Engineer: How does a nanobody grip a site that is part helix, with greasy side chains to cover, and part strand, with backbone groups and charges to satisfy? The target is a bacterial protein containing an AsnC/Lrp transcription regulator ligand binding domain.

Target: MSITELMELEGENAIRAYVLIKADPREIPSIMLALSTFEGVKTADVVTGPYDIIVFVEVPNQDELGRLVINKIHSLEGVREALTCVVVRI

Starting nanobody: QVQLVESGGALVQPGGSLRLSCAASGFTSRIRIIRWYRQAPGKEREWVAAIDSIYGPTTYEDSVKGRFTISRDDARNTVYLQMNSLKPEDTAVYYCAAKLKSERPGHLDLTQPDHWGQGTQVTVSS

Backbone model:
């Protein structure tokens, strides 16, 4: 079952998060293109500061968040760190 | 508006090769990413290959890596998908789709492609 299908089933229980990436600068264009193919990735920005890319993701549950970050994002060539900041409801 | 027209779909035997074309017209300087998708009967549309029209990187879905190659001809505003070692499971309608440049440099809005082609049928069968 795809992330899209799970989102349709989970509805308002979706998890929103920002993934902060430190990356080899030479790989940033390739990382941005690969991010464009990942289900759950909504936006990506190349930024200044201690991180290079900030990704906004929306996934149906914590297991899918872990899979997206650990198995897909962190596996990209040139990704050195991926820090996940889950959006909280206050 | 950007328009995309796919061509080159055909009936081919297993193991054969085929090259698809995605011809772009209208405001083509605004295109950032071209992606090929496919949709087999009874299945959801899935991405196949992508090319960044500005910076040049390409990426492929795992099942086609090593068999398919996406490329571009900027003079003709055309993106190609070279498909080698074709298998029956590659049978599908193939679409190209474009994501336009963001007004914010360094930003990608990745929710949906902005423009789609009409599709071209590829059938791999004996």
């Amino acid at each position: 079952m795809s992330i899209t299908e799970l989102m349709e089933l989970e509805g308002e229980n979706a998890i929103r998060a920002y993934v902060l990436i430190k990356a080899d600068p030479r790989e940033i264009p390739s990382i941005m293109l690969a991010l464009s193919t990942f289900e759950g990735v909504k936006t990506a920005d190349v930024v200044t500061g201690p991180y290079d890319i900030i990704v906004f993701v929306e996934v149906p549950n914590q297991d899918e968040l872990g899979r997206l970050v650990i198995n897909k994002i962190h596996s990209l060539e040139g990704v050195r760190e991926a820090l996940t900041c889950v959006v909280v409801r206050i | 508006q950007v328009q995309l027209v796919e061509s080159g779909g055909a009936l081919v035997q297993p193991g054969g090769s085929l090259r698809l074309s995605c011809a772009a017209s209208g405001f083509t300087s605004r295109i950032r990413i071209i992606r090929w998708y496919r949709q087999a009967p009874g299945k959801e549309r899935e991405w196949v290959a992508a090319i960044d029209s500005i910076y040049g990187p390409t990426t492929y879905e795992d099942s086609v890596k090593g068999r398919f190659t996406i490329s571009r001809d900027d003079a003709r505003n055309t993106v190609y998908l070279q498909m080698n070692s074709l298998k029956p499971e590659d049978t599908a309608v193939y679409y190209c789709a474009a994501k336009l440049k963001s007004e914010r440099p360094g930003h990608l809005d990745l929710t949906q492609p902005d423009h789609w082609g009409q599709g071209t049928q590829v059938t791999v069968s004996s």

Analyst: In the starting model, the binder's CDR1 and CDR2 loops gather around Leu33 on the target helix, while CDR3 pairs with the target strand from Lys42 to Val46. Numbering is sequential along each chain and follows no antibody scheme. Every structure and binding effect here is computed, not measured.

Engineer: The first round is R104I, at a CDR3 arginine with no steady target contact. Is the prediction stronger binding, weaker binding or no change?

Analyst: No change. Isoleucine finds no lasting partner either, and the starting design stays.

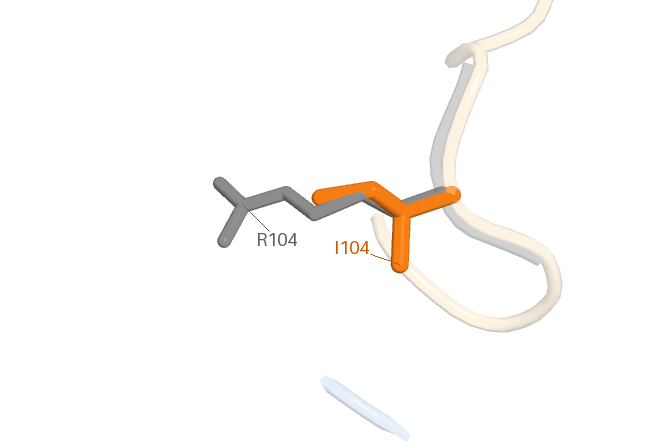
R104I is shown with the old side chain gray and the new one orange; target residues, blue in close-ups, are too distant to appear. These views use one predicted model apiece and draw its polar contacts as dashes; some don't hold up in repeat predictions, and the text doesn't count them.

Engineer: Next come I51K, L110Q and T111E. Binder Ile51 grazes target Leu33, and Thr111 rests on target Lys42. Binder Leu110 lies against target Leu35, Ser36 and Val41, with a backbone hydrogen bond to Lys42. What happens to the interaction?

Analyst: It is predicted to loosen. Gln110 keeps that bond and adds others to the backbone of target Ser36 and Phe38, but leaves Leu35. Glu111 loses its contact, while Lys51 still grazes Leu33. Polar bonds may repay lost hydrophobic packing poorly, though no single change can be blamed.

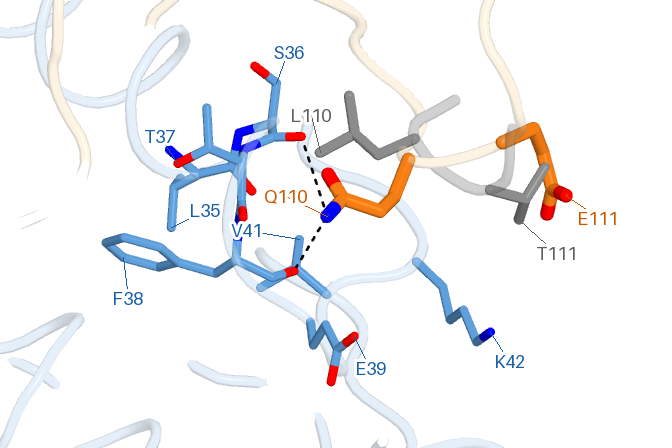
L110Q and T111E are shown with target residues including Leu35, Ser36, Phe38 and Lys42.

Engineer: Binder Tyr55, in CDR2, leans on target Pro29. Does Y55L diminish binding?

Analyst: No, predicted binding is undiminished. Leucine meets the same proline, so the aromatic ring seems dispensable.

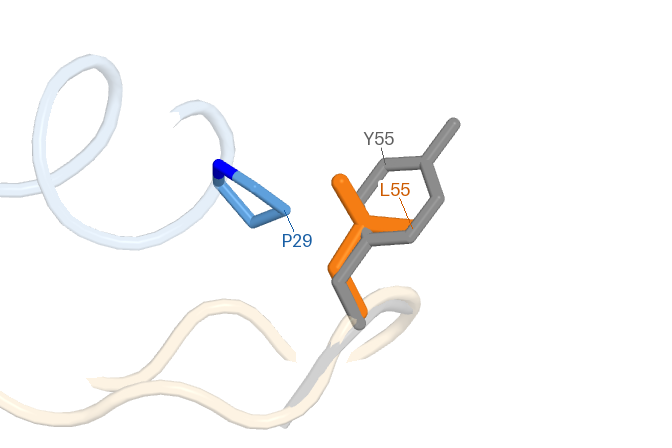
Y55L is shown beside target Pro29.

Engineer: Binder Asp52 touches target Leu33, and Leu108 touches target Met32. The backbones of binder Gly106 and Leu108 bond to target Val46 and Ala44, respectively. Is D52I with G106H and L108N stronger, weaker or unchanged?

Analyst: Much weaker, by prediction. The variant has no reliable pose, so its contacts are unknown. Replacing a flexible glycine might disturb the strand pairing, but any of the three could contribute.

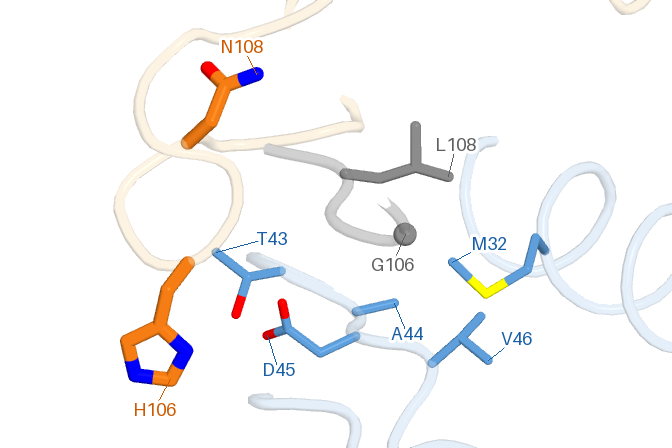
L108N and G106H are laid onto the earlier pose, near target Met32 and Thr43 through Val46.

Engineer: What does L110I do, where the binder's leucine meets target Leu35, Ser36 and Val41?

Analyst: Nothing notable; the modelled interaction holds. Isoleucine keeps those neighbours and the backbone bond to target Lys42, and also reaches Thr43. This spot apparently accepts a differently branched hydrocarbon.

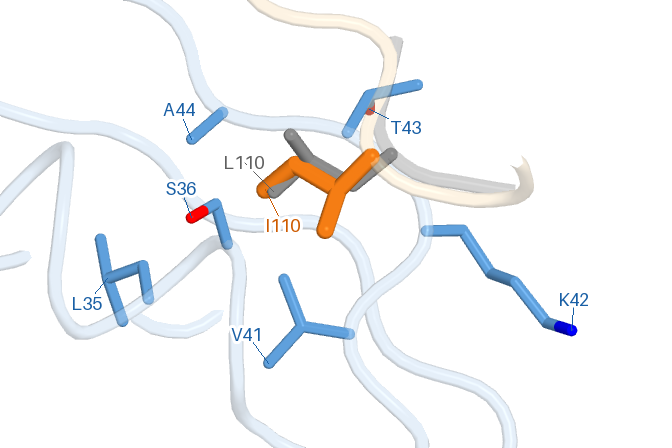
L110I is shown among target Leu35, Ser36 and Val41 through Ala44.

Engineer: The binder's Ile33, in CDR1, sits against the target's Leu33. Is binding diminished with I33Q?

Analyst: Yes, it is predicted to fall. No dependable pose emerges, but a polar amide is plausibly a poorer cover for leucine than a hydrocarbon is.

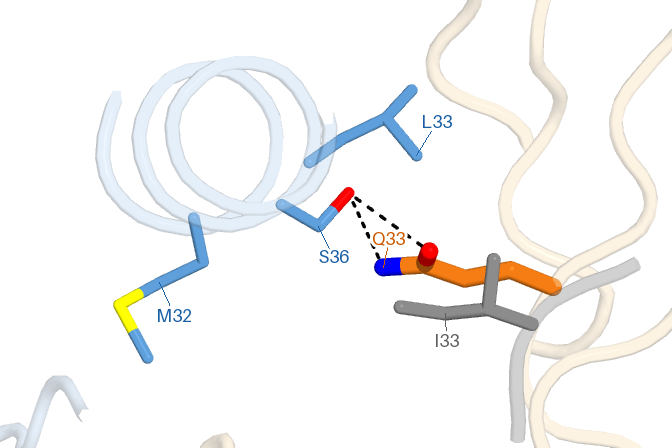
I33Q is shown with target Met32, Leu33 and Ser36.

Engineer: T28V and R32H in CDR1 come with S53L in CDR2. None of the old residues steadily touches the target. Stronger, weaker or no change?

Analyst: No change in computed binding. The replacements also stay out of contact, so the added greasy surface probably has nothing to cover.

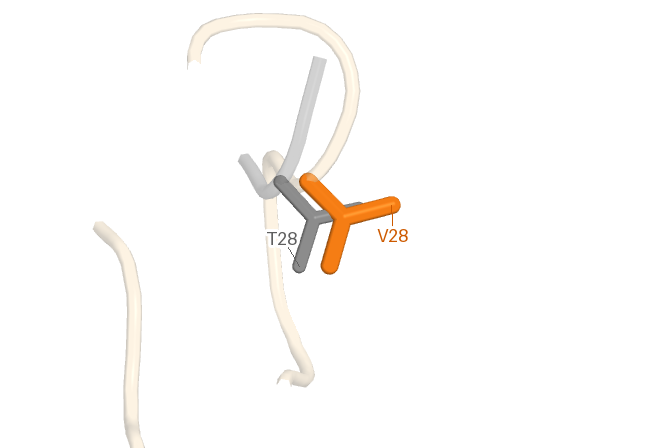
T28V is shown with no target residue close enough to draw.

Engineer: Binder Pro57, in CDR2, contacts target Pro29, Ser30 and Leu33. In CDR3, Leu108 meets target Met32, and Thr111 meets target Lys42. What do P57V, L108I and T111G do together?

Analyst: The predicted interaction holds. Val57 and Ile108 preserve the old contacts, including the backbone bond to target Ala44, while Gly111 only brushes Lys42. The threonine's packing appears expendable in this combination.

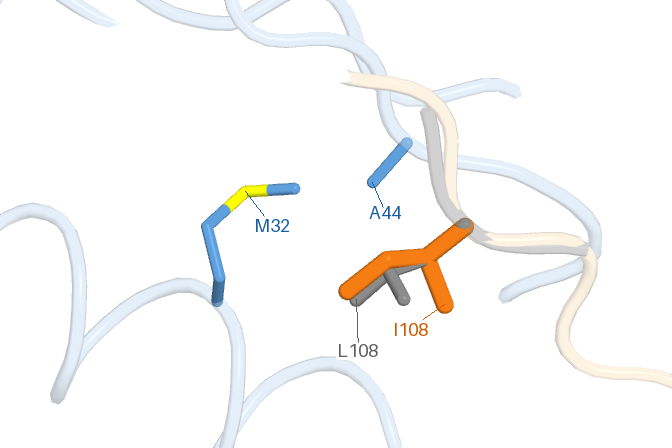
L108I is shown with target Met32 and Ala44.

Engineer: Binder Ile54, in CDR2, has no regular partner on the target. Does I54V diminish binding?

Analyst: Not in the prediction. Valine has no partner either, so the missing carbon presumably costs the interface nothing.

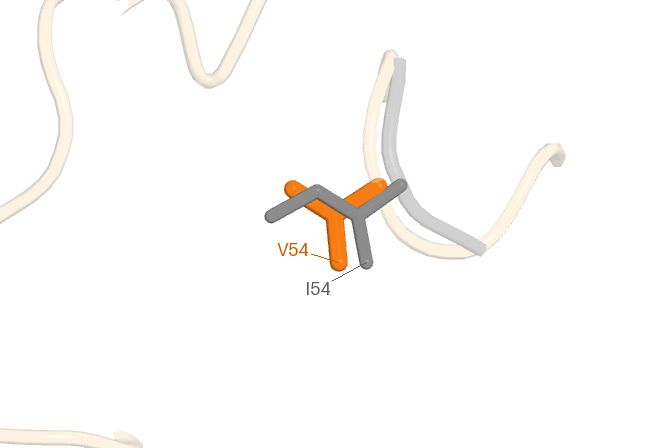
I54V is shown without target residues, none being near enough.

Engineer: L108V shortens the binder residue that touches target Met32 and bonds to Ala44. Which bin: stronger, weaker or unchanged?

Analyst: Unchanged, as modelled. Valine retains both interactions, which may be why it is tolerated. Elsewhere, binder Asp52 and Tyr55 lose touch with target Leu33 and Pro29, at no evident cost.

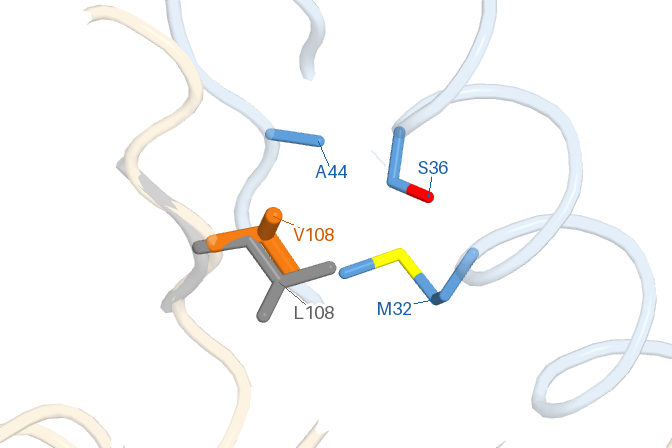
L108V is shown with target Met32, Ser36 and Ala44.

Engineer: Binder Ala50, in CDR2, also lies against target Leu33. What does A50I do to the interaction?

Analyst: It loosens it, in the prediction. Isoleucine still touches Leu33, but binder Asp52 loses that residue and Thr111 loses target Lys42. The extra bulk may nudge the nanobody out of its seating.

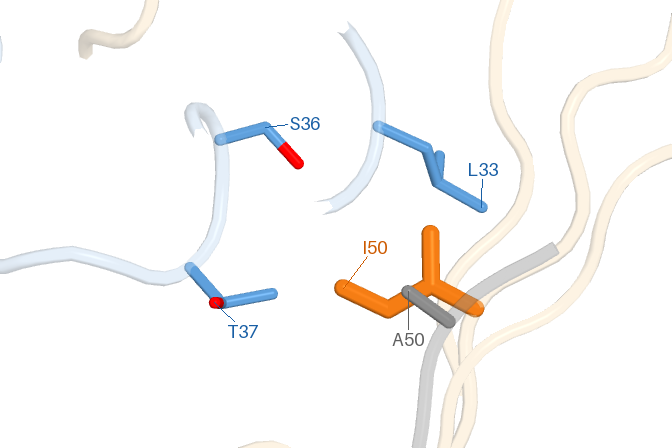
A50I is shown with target Leu33, Ser36 and Thr37.

Engineer: Now take I33H, P57E and L108D. Binder Ile33 and Pro57 share target Leu33, with Pro57 also on Pro29 and Ser30, while binder Leu108 engages target Met32 and Ala44. Is binding diminished?

Analyst: No, it is predicted to hold. His33 keeps Leu33, and Glu57 keeps only Pro29 and Ser30. Asp108 gives up both partners and just skims target Lys42 and Thr43. Binder Gly106 and His107 lose their hydrogen bonds to the strand, but Asp109 gains a salt bridge to target Lys42, and Thr111 reaches target Val41. Those gains may offset the losses.

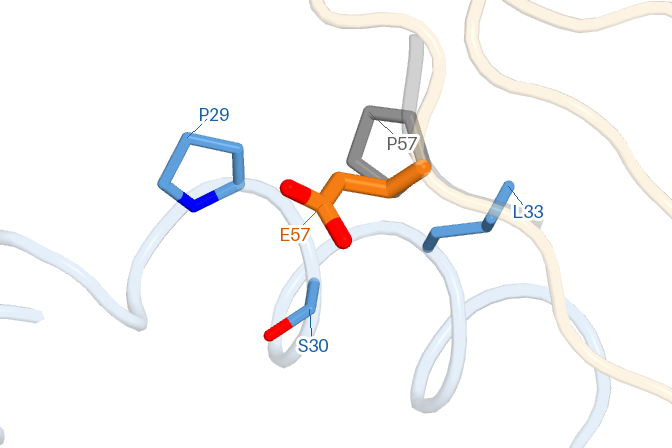
P57E is shown with target Pro29, Ser30 and Leu33.

Engineer: L110F puts a ring where the binder's leucine meets target Leu35, Ser36 and Val41. Stronger, weaker or no change?

Analyst: No change is predicted. Phenylalanine keeps those contacts and the backbone bond, and spreads over target Lys42, Thr43 and Ala44. There seems to be room here, but no reward for filling it. The starting sequence remains the best design so far.

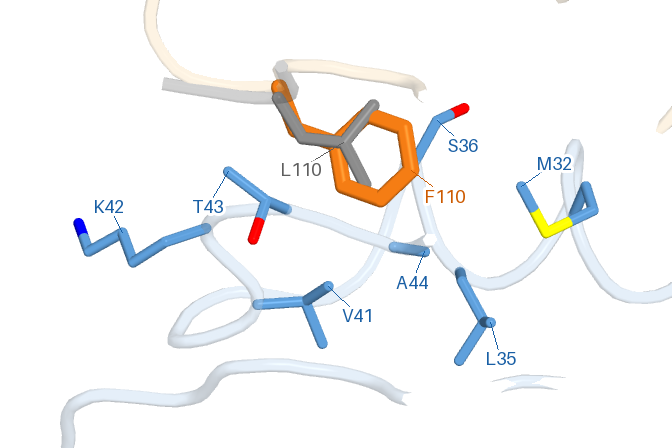
L110F is shown among target Met32, Leu35, Ser36 and Val41 through Ala44.

Engineer: What does P57M do, replacing the binder proline that rests on target Pro29, Ser30 and Leu33?

Analyst: It greatly tightens the predicted interaction, giving the best design so far. Methionine touches Pro29 and Ser30 but not Leu33. Binder Asp52 also leaves Leu33, and Leu110 leaves target Leu35, so the contacts do not explain the gain. Perhaps a long, flexible, nonpolar side chain seats CDR2 better. Simply removing proline may be insufficient, since valine and glutamate bring no gain in their combinations.

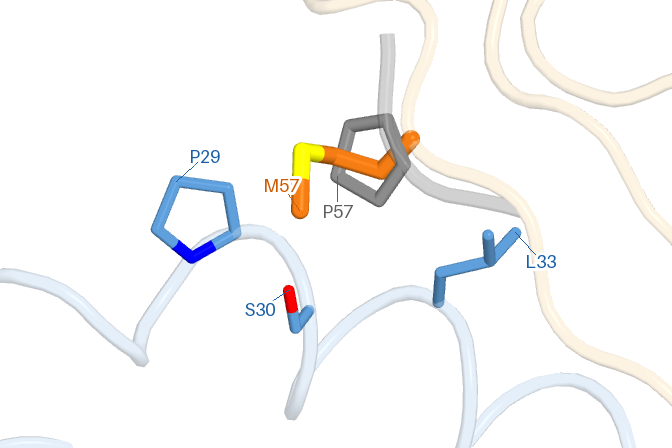
P57M is shown with target Pro29, Ser30 and Leu33.

Engineer: With Met57 carried forward, E103P replaces a CDR3 glutamate that has no stable target contact. Is binding diminished?

Analyst: No, computed binding is about the same, and the change is not kept. Proline also makes no steady contact, and the loop seems to tolerate its rigidity.

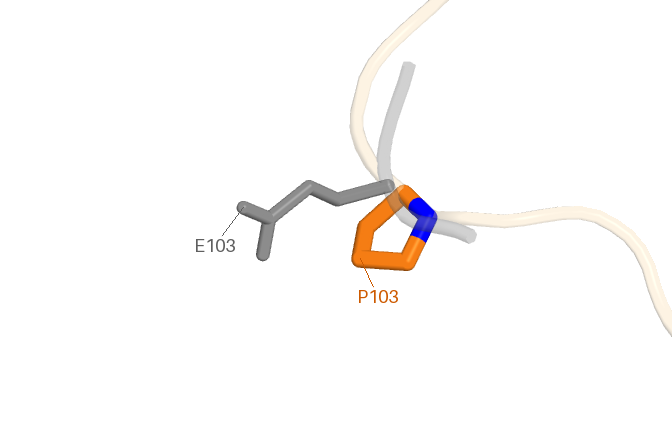
E103P is shown with no target residue within drawing range.

Engineer: This round combines Y55L, R104I and H107R. Binder Tyr55 touches target Pro29, Arg104 has no steady partner, and His107 lies on target Thr43 and Asp45, hydrogen bonding to the latter. Stronger, weaker or unchanged?

Analyst: Stronger, by prediction, and all three join the best design so far. Leu55 keeps Pro29, and Ile104 stays unengaged. Arg107 keeps both neighbours and forms a salt bridge with Asp45, although binder Ala50 loses target Leu33 and Gly106 loses its bond to target Val46. Charge pairing is the likeliest cause, as the other two changes are neutral singly on the starting design, but H107R is not tested alone.

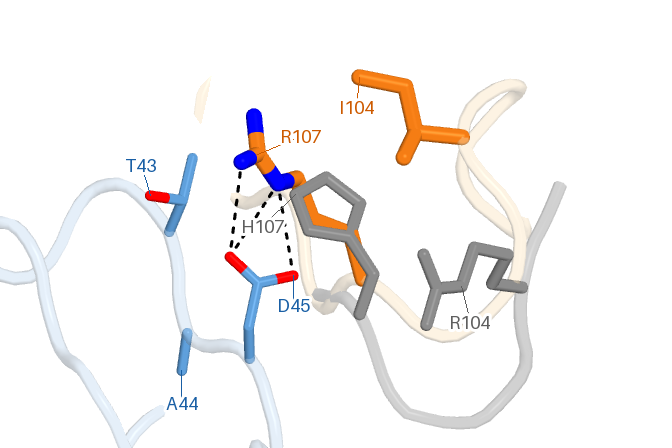
H107R and R104I are shown with target Thr43, Ala44 and Asp45.

Engineer: On this new background, binder Ile54 still lacks a steady contact. What does I54V do here?

Analyst: The expected interaction holds. Valine again stays unengaged, which probably explains the indifference, and isoleucine is retained.

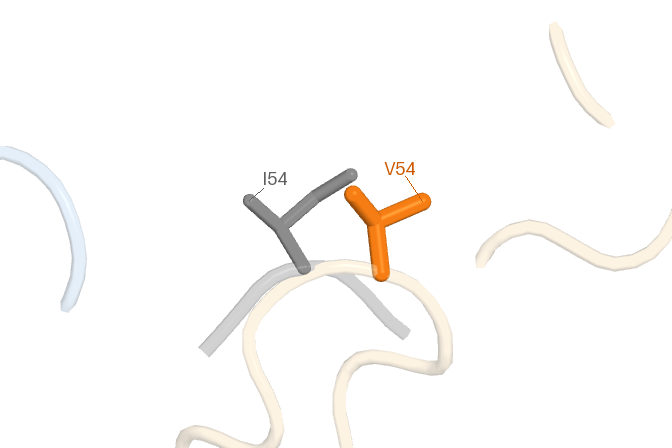
I54V is shown with no target residue near enough to include.

Engineer: R107N, L108I and D109K alter consecutive CDR3 residues. Arg107 touches target Thr43 and pairs with Asp45, Leu108 contacts target Met32, Ser36 and Ala44, and Asp109 brushes target Lys42 and Thr43. Is binding diminished?

Analyst: Yes, sharply, in the prediction. There is no trustworthy pose to read contacts from. Asparagine cannot form the salt bridge, and Lys109 might repel target Lys42. Since Ile108 is tolerated in an earlier combination, the charge changes are the likelier causes, though neither is isolated.

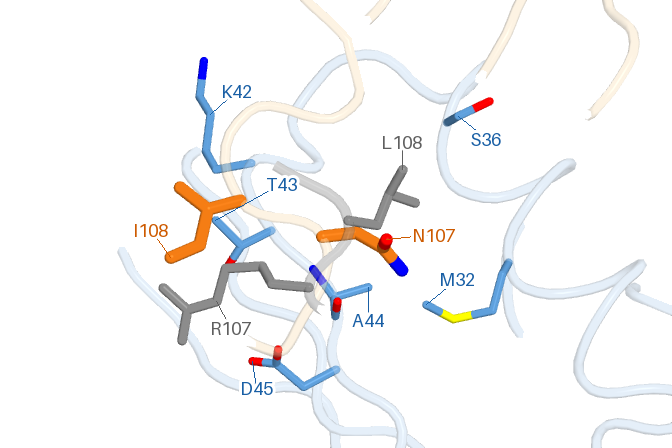
L108I and R107N are laid onto the earlier pose, near target Met32, Ser36 and Lys42 through Asp45.

Engineer: In the best design so far, binder Met57 rests on target Ser30 alone. Is M57P stronger, weaker or unchanged?

Analyst: Much weaker, as computed. Proline touches target Pro29, Ser30 and Leu33, and binder Asp52 regains Leu33. The reversal supports methionine's importance, though again the contacts do not reveal why.

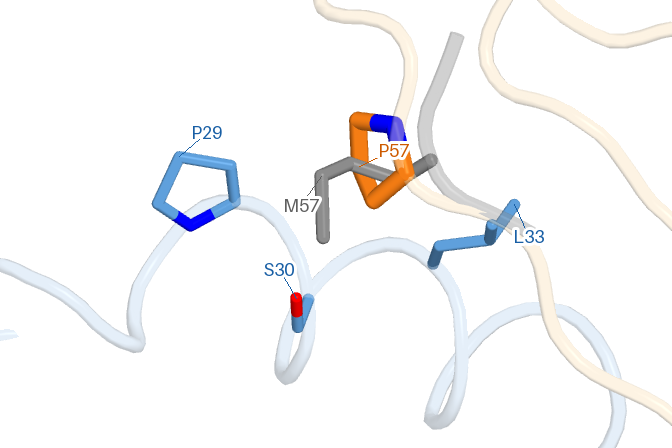
M57P is shown with target Pro29, Ser30 and Leu33.

Engineer: Which design comes out best overall?

Analyst: The one carrying Y55L, P57M, R104I and H107R. It is predicted to bind far better than the start, with a confidently modelled interface.

Final nanobody: QVQLVESGGALVQPGGSLRLSCAASGFTSRIRIIRWYRQAPGKEREWVAAIDSILGMTTYEDSVKGRFTISRDDARNTVYLQMNSLKPEDTAVYYCAAKLKSEIPGRLDLTQPDHWGQGTQVTVSS

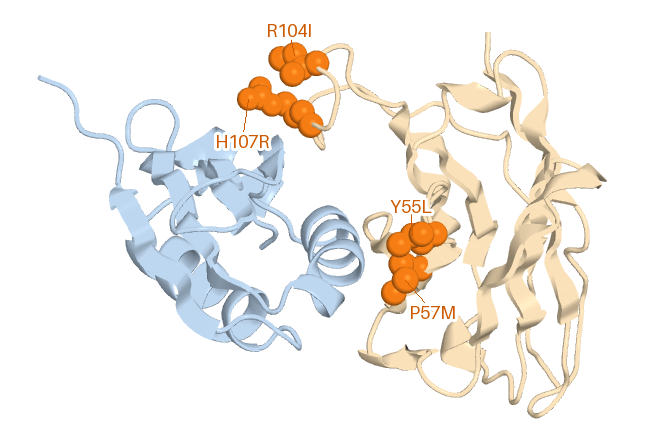
The final complex shows the target in pale blue and the binder in pale orange, with side chains that differ from the start as orange spheres.

Engineer: So what does this target want from a binder?

Analyst: Along the helix, the predictions favor methionine at binder position 57, beside target Ser30, the best-supported choice of all. Binder Ile33 and Thr59 cover target Leu33, and either leucine or tyrosine at 55 serves for target Pro29. Binder Arg35 bonds to the backbone of target Ser36, and Trp47 rests on target Thr37, but like Thr59 they are never varied.

Along the strand, they favor CDR3 backbone bonds from positions 108 and 110 to target Ala44 and Lys42, and probably arginine at 107 facing target Asp45. Hydrophobic side chains suit 108 and 110 with some freedom of shape: leucine, isoleucine or valine at the first, and leucine, isoleucine or phenylalanine at the second.

They disfavor isoleucine's bulk at binder position 50 and glutamine at 33. Less certainly, because the evidence comes from combined changes, they argue against glutamine at 110, replacing Gly106, or removing the positive charge at 107 while placing one at 109. Extra contacts alone are a poor guide to predicted affinity.